The target is profilin from the TACK group.

Target sequence: MAQQTKKQLVHDLDFDLIFECSDSIRFVGICTTHGQLLDAKYRNGISPLLSDSGLQFSVMKSSIRHATRLDPEGNLGKPEYSITSYENVKRATIPIDSHLLLLVSFEKKADEGVIMKKILEIIKFSS

Starting nanobody, numbered sequentially along the chain: QVKLQESGGGLVQPGESLTLSCAVSVRVSDINELGWYRQAPGKQREMVASISSRGITNYLDSVKGRFTVSRDNTKNTVKLQMNSLKPEDTAIYYCNALRLRNSRLRNYWGQGTQVTVSS

Here is the predicted structure of the unmutated complex.
């Protein structure tokens, strides 16, 4: 366990550290790249925009969209994140290993560049 | 604290089968995802197979149809049946447990078991 490798594909992660990246973060979840939601949390006081079944469907769709973003030639490297800006919310998908995706939603007004930079720092230093 | 112990590795010829087993020190119902990773020399560790607490399985594409992951909740074990083994399956195989509790994702690993497929 002494060897730190940046290419280790399974990370420890605390959702509270993700929420601390911005007060605008509404939701944090973890799913497999095949669309199974493993755990999720809304910030206290946030009413979900989706039903439980809607969330499961949305997670499945996020995993499919992630798969379509893989670089077929391999020249661009691995995707680090993607963001979709909806009229009412922004949502990010962040691969955290070869089979897990971190899902984050945040308020429309949020600075997505700042949020992603902070989240990527947490992921790179999680061990 | 979750402890994992692999067994069942060894040296086999191409086309042969092996069964890996992993004993888990806690009830597997307390674990969100159990699985197997492998690491060949000079390569990154990669997920081979996983099974969720709800029984949903996922497989690396190159092993689909040849490998089967299963768990036994009463014996607190997870197994990997590996059929039609190929030299490219040669690696150290690690048992993994993924626990999500109190919004904390934690990974636990076994020490690994060597699988060698010779020509």
């Amino acid at each position: 366990m002494a060897q730190q490798t940046k290419k280790q594909l399974v990370h420890d992660l605390d959702f509270d550290l993700i929420f601390e990246c911005s007060d605008s973060i509404r939701f944090v979840g973890i799913c497999t790249t095949h669309g199974q939601l493993l755990d999720a949390k809304y910030r206290n006081g946030i009413s979900p925009l989706l039903s439980d079944s809607g969330l499961q469907f949305s997670v499945m769709k996020s995993s499919i969209r992630h798969a379509t973003r893989l670089d077929p030639e391999g020249n661009l490297g691995k995707p680090e994140y993607s963001i979709t800006s909806y009229e009412n919310v922004k949502r990010a998908t962040i691969p955290i290993d070869s089979h897990l995706l971190l899902l984050v939603s945040f308020e429309k007004k949020a600075d997505e560049g700042v949020i992603m930079k902070k989240i990527l720092e947490i992921i790179k230093f999680s061990s | 604290q979750v402890k994992l112990q692999e067994s069942g590795g060894g040296l086999v010829q191409p086309g042969e089968s092996l069964t890996l087993s992993c004993a888990v020190s806690v009830r597997v119902s307390d674990i969100n995802e159990l699985g197997w990773y492998r690491q060949a020399p000079g390569k990154q560790r990669e997920m081979v197979a996983s099974i969720s607490s709800r029984g949903i399985t996922n497989y690396l594409d190159s092993v689909k149809g040849r490998f089967t992951v299963s768990r036994d909740n009463t014996k607190n074990t997870v197994k990997l049946q590996m059929n039609s083994l190929k030299p490219e399956d040669t690696a150290i195989y690690y048992c993994n447990a993924l626990r999500l509790r109190n919004s904390r994702l934690r990974n636990y690993w076994g020490q690994g078991t060597q699988v060698t497929v010779s020509s």

Every structure and change in binding described here is a computer prediction, not a measurement.

Problem. The first mutant combines Ile56→Val in the nanobody's CDR2 with Arg106→Ser in CDR3. Ile56 rests against the target's Gln36, while Arg106 touches target Asp12 and forms a salt bridge with Asp14. How does it compare with the starting design, our initial reference?

Solution. It is predicted to bind worse and is not kept. No reliable binding arrangement emerges. Serine cannot replace arginine's positive charge beside these acidic residues, a plausible cost, though the shorter valine may also contribute.

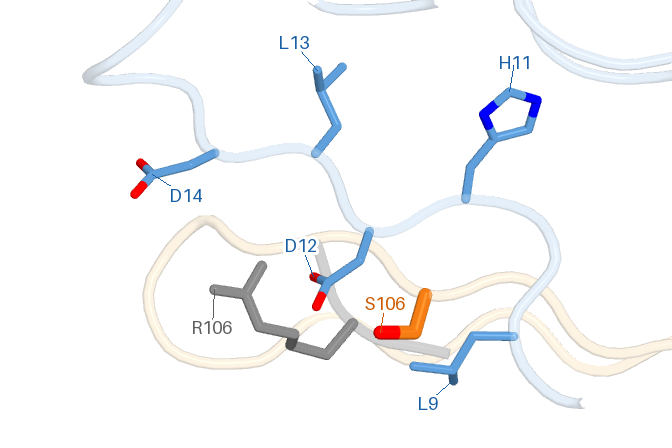
Arg106→Ser near target Asp12 and Asp14, with the old side chain gray, the new one orange and target residues blue. In every panel, a dashed line is a polar contact in that particular model; only those that persist from model to model count as bonds in the text.

Problem. In CDR3, Ser103 lies against the target's Phe15, and their backbones are hydrogen-bonded. What does Ser103→Gly do?

Solution. The mutant comes out ahead in the prediction and becomes the reference. Gly103 keeps the backbone bond to Phe15 and adds one from its backbone to target Asp39, although the nanobody's Ser52 loses its hydrogen bond to target Gln36. Having no side chain probably lets the loop bend toward Asp39.

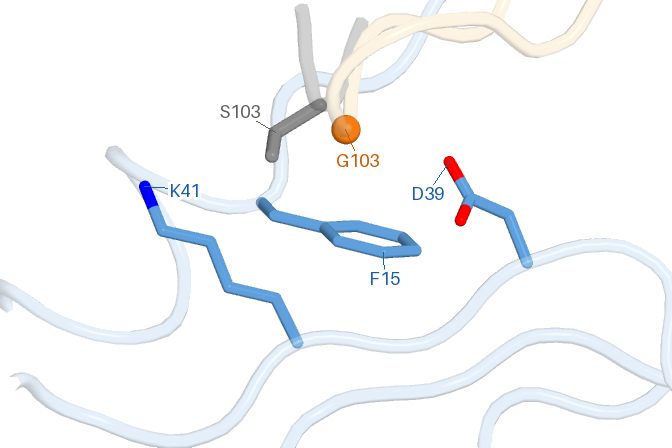
Ser103→Gly with target Phe15, Asp39 and Lys41.

Problem. Ser52 in CDR2 now only grazes the target's Gln36, and the Gly103 backbone bonds to target Phe15 and Asp39. What follows from Ser52→Asp with Gly103→Asn?

Solution. The pair is predicted to destabilize the complex severely, so the reference stands. The mutant cannot be placed with confidence. Asparagine may restrict a turn that suits glycine, but the new charge at 52 could equally be responsible.

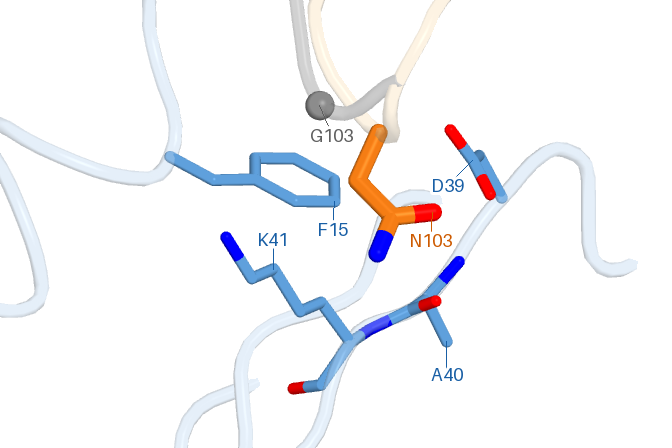
Gly103→Asn laid onto the reference pose, near target Phe15, Asp39 and Lys41.

Problem. Leu105 in CDR3 nestles against the target's Val10 and Leu13 and shares a backbone hydrogen bond with Leu13. How does Leu105→Tyr fare?

Solution. It ranks far lower and is discarded. Its position on the target is uncertain, but a long, rigid ring with a polar tip may not fit among these aliphatic side chains.

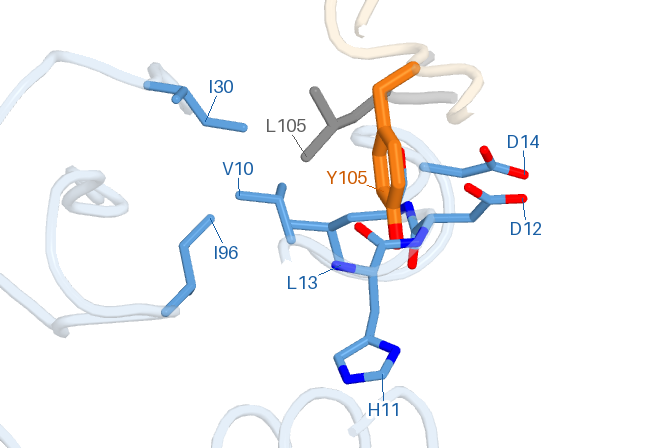
Leu105→Tyr laid onto the reference pose, near target Val10, Leu13, Ile30 and Ile96.

Problem. Gly103 still holds the target's Phe15 and Asp39 through its backbone. What is the effect of Gly103→Asp alone?

Solution. The substitution is expected to hurt, and glycine stays. Asp103 keeps the backbone bond to Phe15, leans on it and forms a salt bridge with target Lys41. However, the bond to Asp39 disappears and the two negative charges sit close together. These costs seem to outweigh the salt bridge.

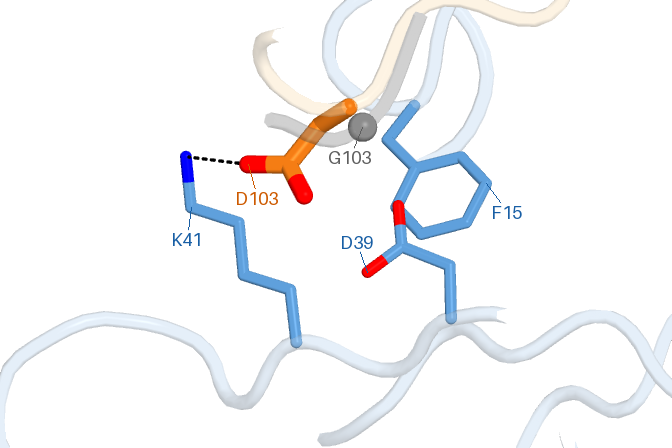
Gly103→Asp with target Phe15, Asp39 and Lys41.

Problem. Ile56 now makes only glancing contact with the target's Gln36. In CDR3, Asn107 hydrogen-bonds to the backbone of target Val10, and its own backbone bonds to target Asp12. What happens with Ile56→Thr and Asn107→Tyr?

Solution. This mutant is predicted to bind better, and both substitutions enter the reference. Thr56 has no lasting target contact. Tyr107 keeps the Asp12 bond, lies against Val10 and His11, and hydrogen-bonds to target Asp97. The nanobody's Leu105 also gains contact with target Leu100, and its Trp109 with Val10. The contacts point toward tyrosine, which offers both a broad ring and a hydrogen-bond donor, but the two effects are not separated.

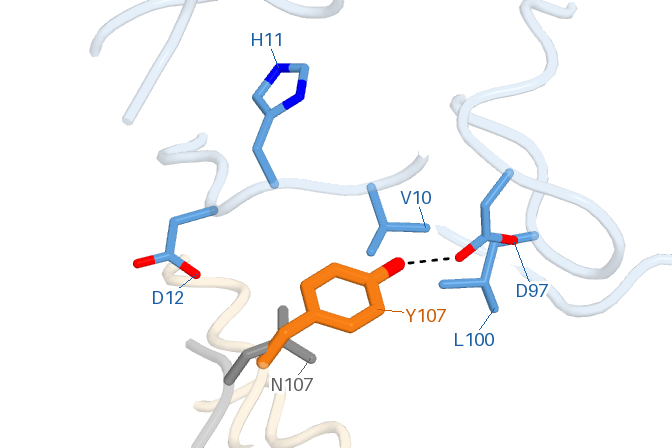
Asn107→Tyr with target Val10, His11, Asp12 and Asp97.

Problem. Asn58 in CDR2 just brushes the target's His34 and His99, while Tyr107 engages target Val10, His11, Asp12 and Asp97. Where does Asn58→Gln with Tyr107→Asn rank?

Solution. It ranks lower, leaving the reference unchanged. Gln58 touches and hydrogen-bonds to His34, and Asn107 bonds to the His11 backbone and to Asp12. But the Asp97 bond is gone, as are the nanobody's Glu33 bond to His99 and its Trp109 contact with Val10. Losing the tyrosine may cost more than the longer glutamine recovers.

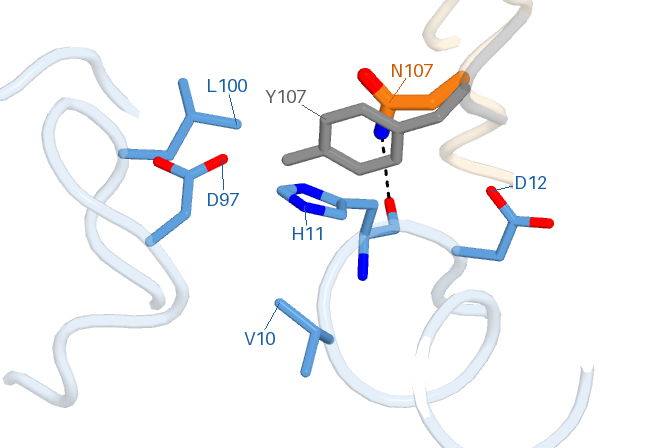
Tyr107→Asn with target Val10, His11, Asp12 and Asp97.

Problem. Tyr107 rests on the target's Val10 and His11 and bonds to Asp12 and Asp97. Tyr107→Phe removes only its hydroxyl. What is the result?

Solution. The mutant comes out far behind in the prediction and is dropped. No dependable placement is found. This suggests that the ring needs its hydroxyl here, probably to bond with Asp97.

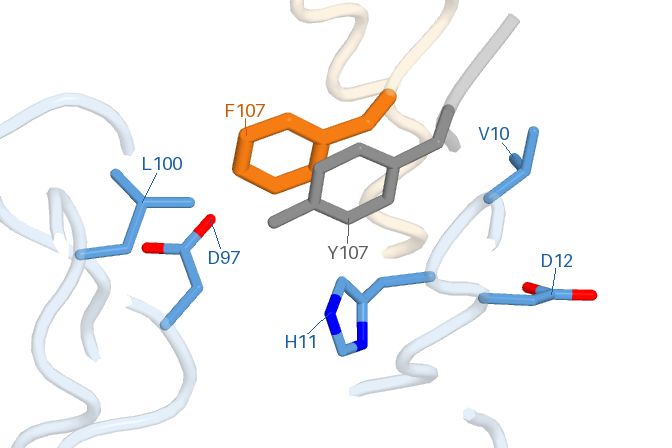
Tyr107→Phe with target Val10, His11, Asp12 and Asp97.

Problem. Asn58 remains at the fringe of the target's His34 and His99, and Tyr107 retains its contacts with target Val10, His11, Asp12 and Asp97. How does Asn58→Tyr with Tyr107→Asn compare?

Solution. The combination is expected to hurt, so neither substitution is kept. Tyr58 lies against His34, and the nanobody's framework Met47 meets His99. Asn107 touches Val10 and keeps the Asp12 bond but misses Asp97, while nanobody Leu105 parts from target Leu100. Again, extra contact at His34 apparently fails to offset the losses in CDR3.

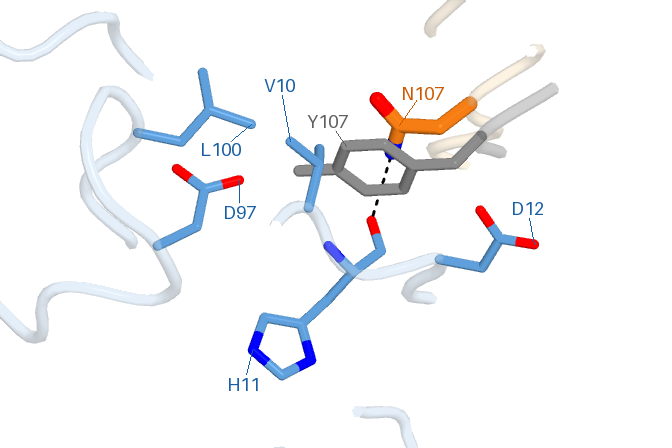
Tyr107→Asn with target Val10, His11, Asp12, Asp97 and Leu100.

Problem. Glu33 in CDR1 touches the target's His99 and hydrogen-bonds to it. What does Glu33→Asn do?

Solution. It is predicted to bind much worse, and Glu33 remains. The model gives no trustworthy arrangement. Asparagine is shorter and uncharged, so it may lack the reach or the acceptor strength to hold the histidine.

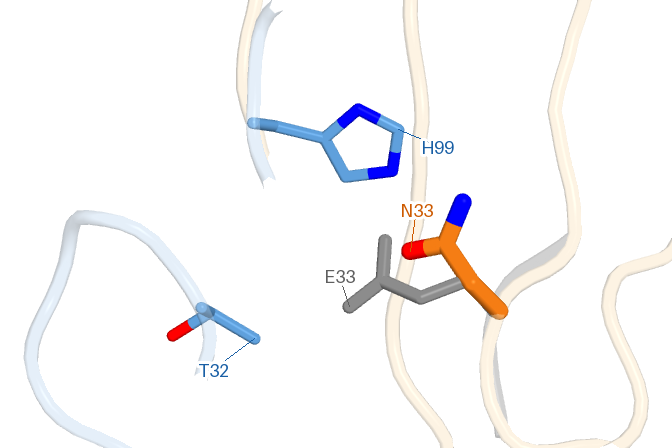
Glu33→Asn laid onto the reference pose, near target Thr32 and His99.

Problem. Leu105 now contacts the target's Leu13, Ile30 and Leu100 and keeps its backbone bond with Leu13. What comes of Leu105→Pro?

Solution. The substitution is predicted to stabilize the complex greatly, making this mutant the reference. The nanobody shifts on the target, and Pro105 touches only target Leu100. Nanobody Asn32 gains a hydrogen bond to the backbone of target Leu38, and Ser52 and Thr56 settle against target Gln36. Gly103 loses its bond to Phe15, and Arg106 leaves Asp12 and Asp14. Proline's ring restricts the backbone and may set CDR3 in a shape that fits better overall, since its own contacts do not explain the gain.

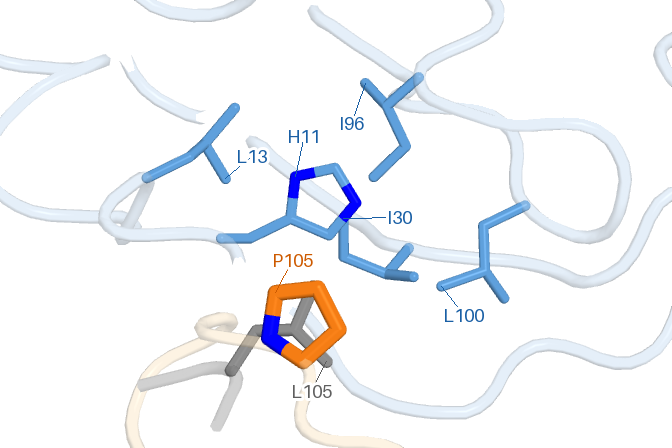
Leu105→Pro with target Leu13, Ile30 and Leu100.

Problem. In the shifted pose, Tyr107 lies against the target's Asp97 and Leu100, hydrogen-bonds to Asp97, and bonds through its backbone to target Gln8. How does Tyr107→His fare?

Solution. The prediction puts it far behind, and tyrosine stays. His107 makes only faint contact with Asp97. Although histidine is both aromatic and polar, it is probably too short to cover Leu100 and bond to Asp97.

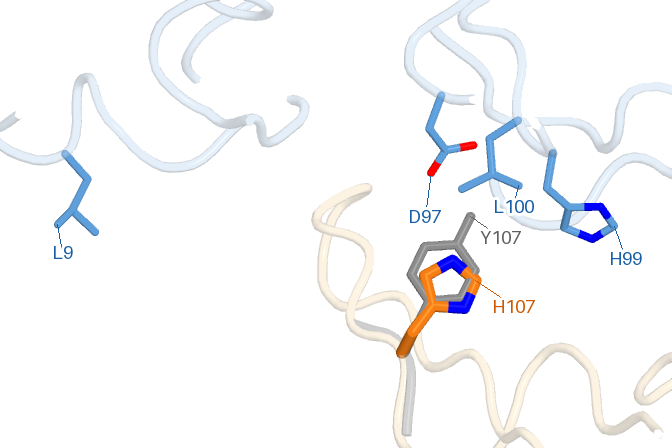
Tyr107→His with target Asp97, His99 and Leu100.

Problem. The nanobody's Leu98, in CDR3, sits against the target's Leu100. What is the effect of Leu98→Ile?

Solution. The mutant ranks much lower and is set aside. Its binding geometry is unresolved, so contacts offer no explanation. Isoleucine is as large and as hydrophobic as leucine but branches nearer the backbone, which may spoil a close fit.

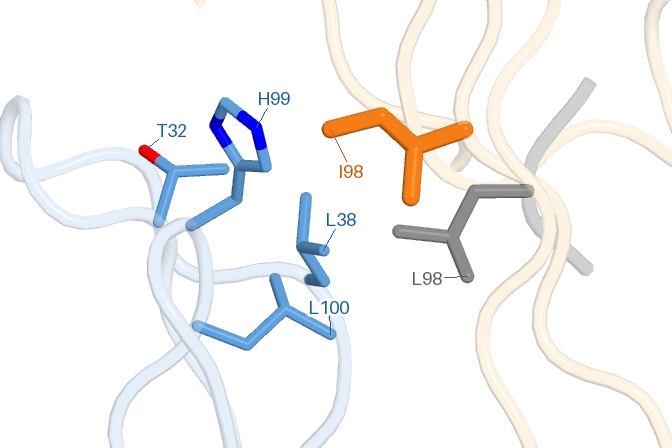
Leu98→Ile with target Thr32, Leu38, His99 and Leu100.

Problem. Ser52 rests against the target's Gln36, and the Gly103 backbone bonds to target Asp39. What follows from Ser52→Arg with Gly103→Pro?

Solution. Much worse binding is predicted, and the reference is retained. No convincing complex forms in the model. Proline lacks the backbone NH that glycine can offer Asp39, and arginine may crowd Gln36. Either could account for the result.

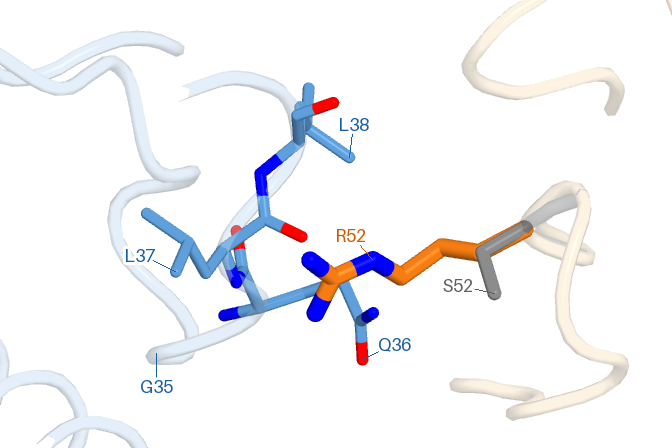
Ser52→Arg laid onto the reference pose, near target Gln36, Leu37 and Leu38.

Problem. Tyr107 still contacts the target's Gln8, Asp97 and Leu100. What does Tyr107→Ile do?

Solution. It is expected to hurt badly and is not adopted. The mutant has no well-defined position on the target. Isoleucine could offer Leu100 a nonpolar surface, but like phenylalanine it has no side-chain donor for Asp97, which is a likely weakness.

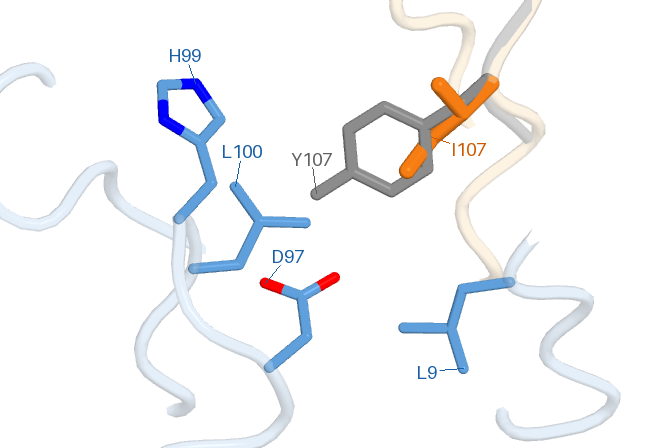
Tyr107→Ile laid onto the reference pose, near target Asp97, His99 and Leu100.

The best design carries Ile56→Thr, Ser103→Gly, Leu105→Pro and Asn107→Tyr. It is predicted to bind far better than the start, with a confidently modelled interface.

Final sequence: QVKLQESGGGLVQPGESLTLSCAVSVRVSDINELGWYRQAPGKQREMVASISSRGTTNYLDSVKGRFTVSRDNTKNTVKLQMNSLKPEDTAIYYCNALRLRNGRPRYYWGQGTQVTVSS

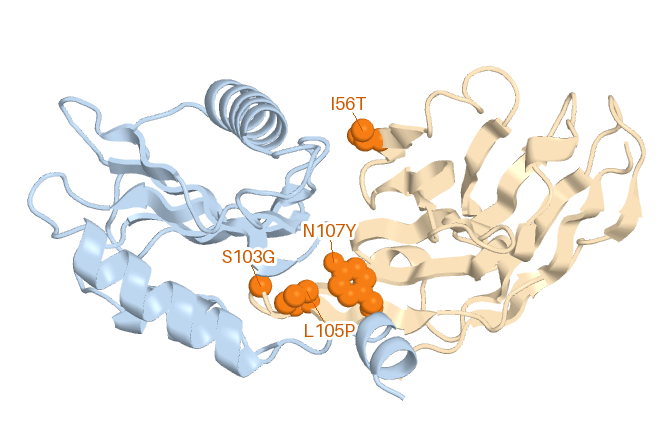
The final complex, with the target pale blue, the nanobody pale orange and side chains that differ from the start as orange spheres.

Against this profilin, the predictions favor a CDR3 that covers a hydrophobic patch and bonds to the acidic residues around it. Leucine at nanobody position 98 and proline at 105 meet target Leu100, while the nanobody's own Leu100 covers target Ile30, Leu38 and Asp39. Position 107 does best with tyrosine, long enough to touch target Leu100 and donate a hydrogen bond to Asp97. Position 103 favors glycine, its backbone bonded to target Asp39. In the final pose, nanobody Asn102 holds target Phe15 and Asp16, and Arg104 pairs with target Asp14, though neither position was varied.

Outside CDR3, the predictions favor glutamate at 33 for the target's His99. Small polar nanobody residues complete the interface, with Asn32 at the target's Leu38 backbone, Ser52 and Thr56 at Gln36, and Asn58 at His34.

The predictions argue against aspartate at nanobody position 103, tyrosine at 105, isoleucine at 98, asparagine at 33, and phenylalanine, histidine or isoleucine at 107. Charged residues at 52 and larger ones at 58 appear only alongside other substitutions, so the case against them is weaker.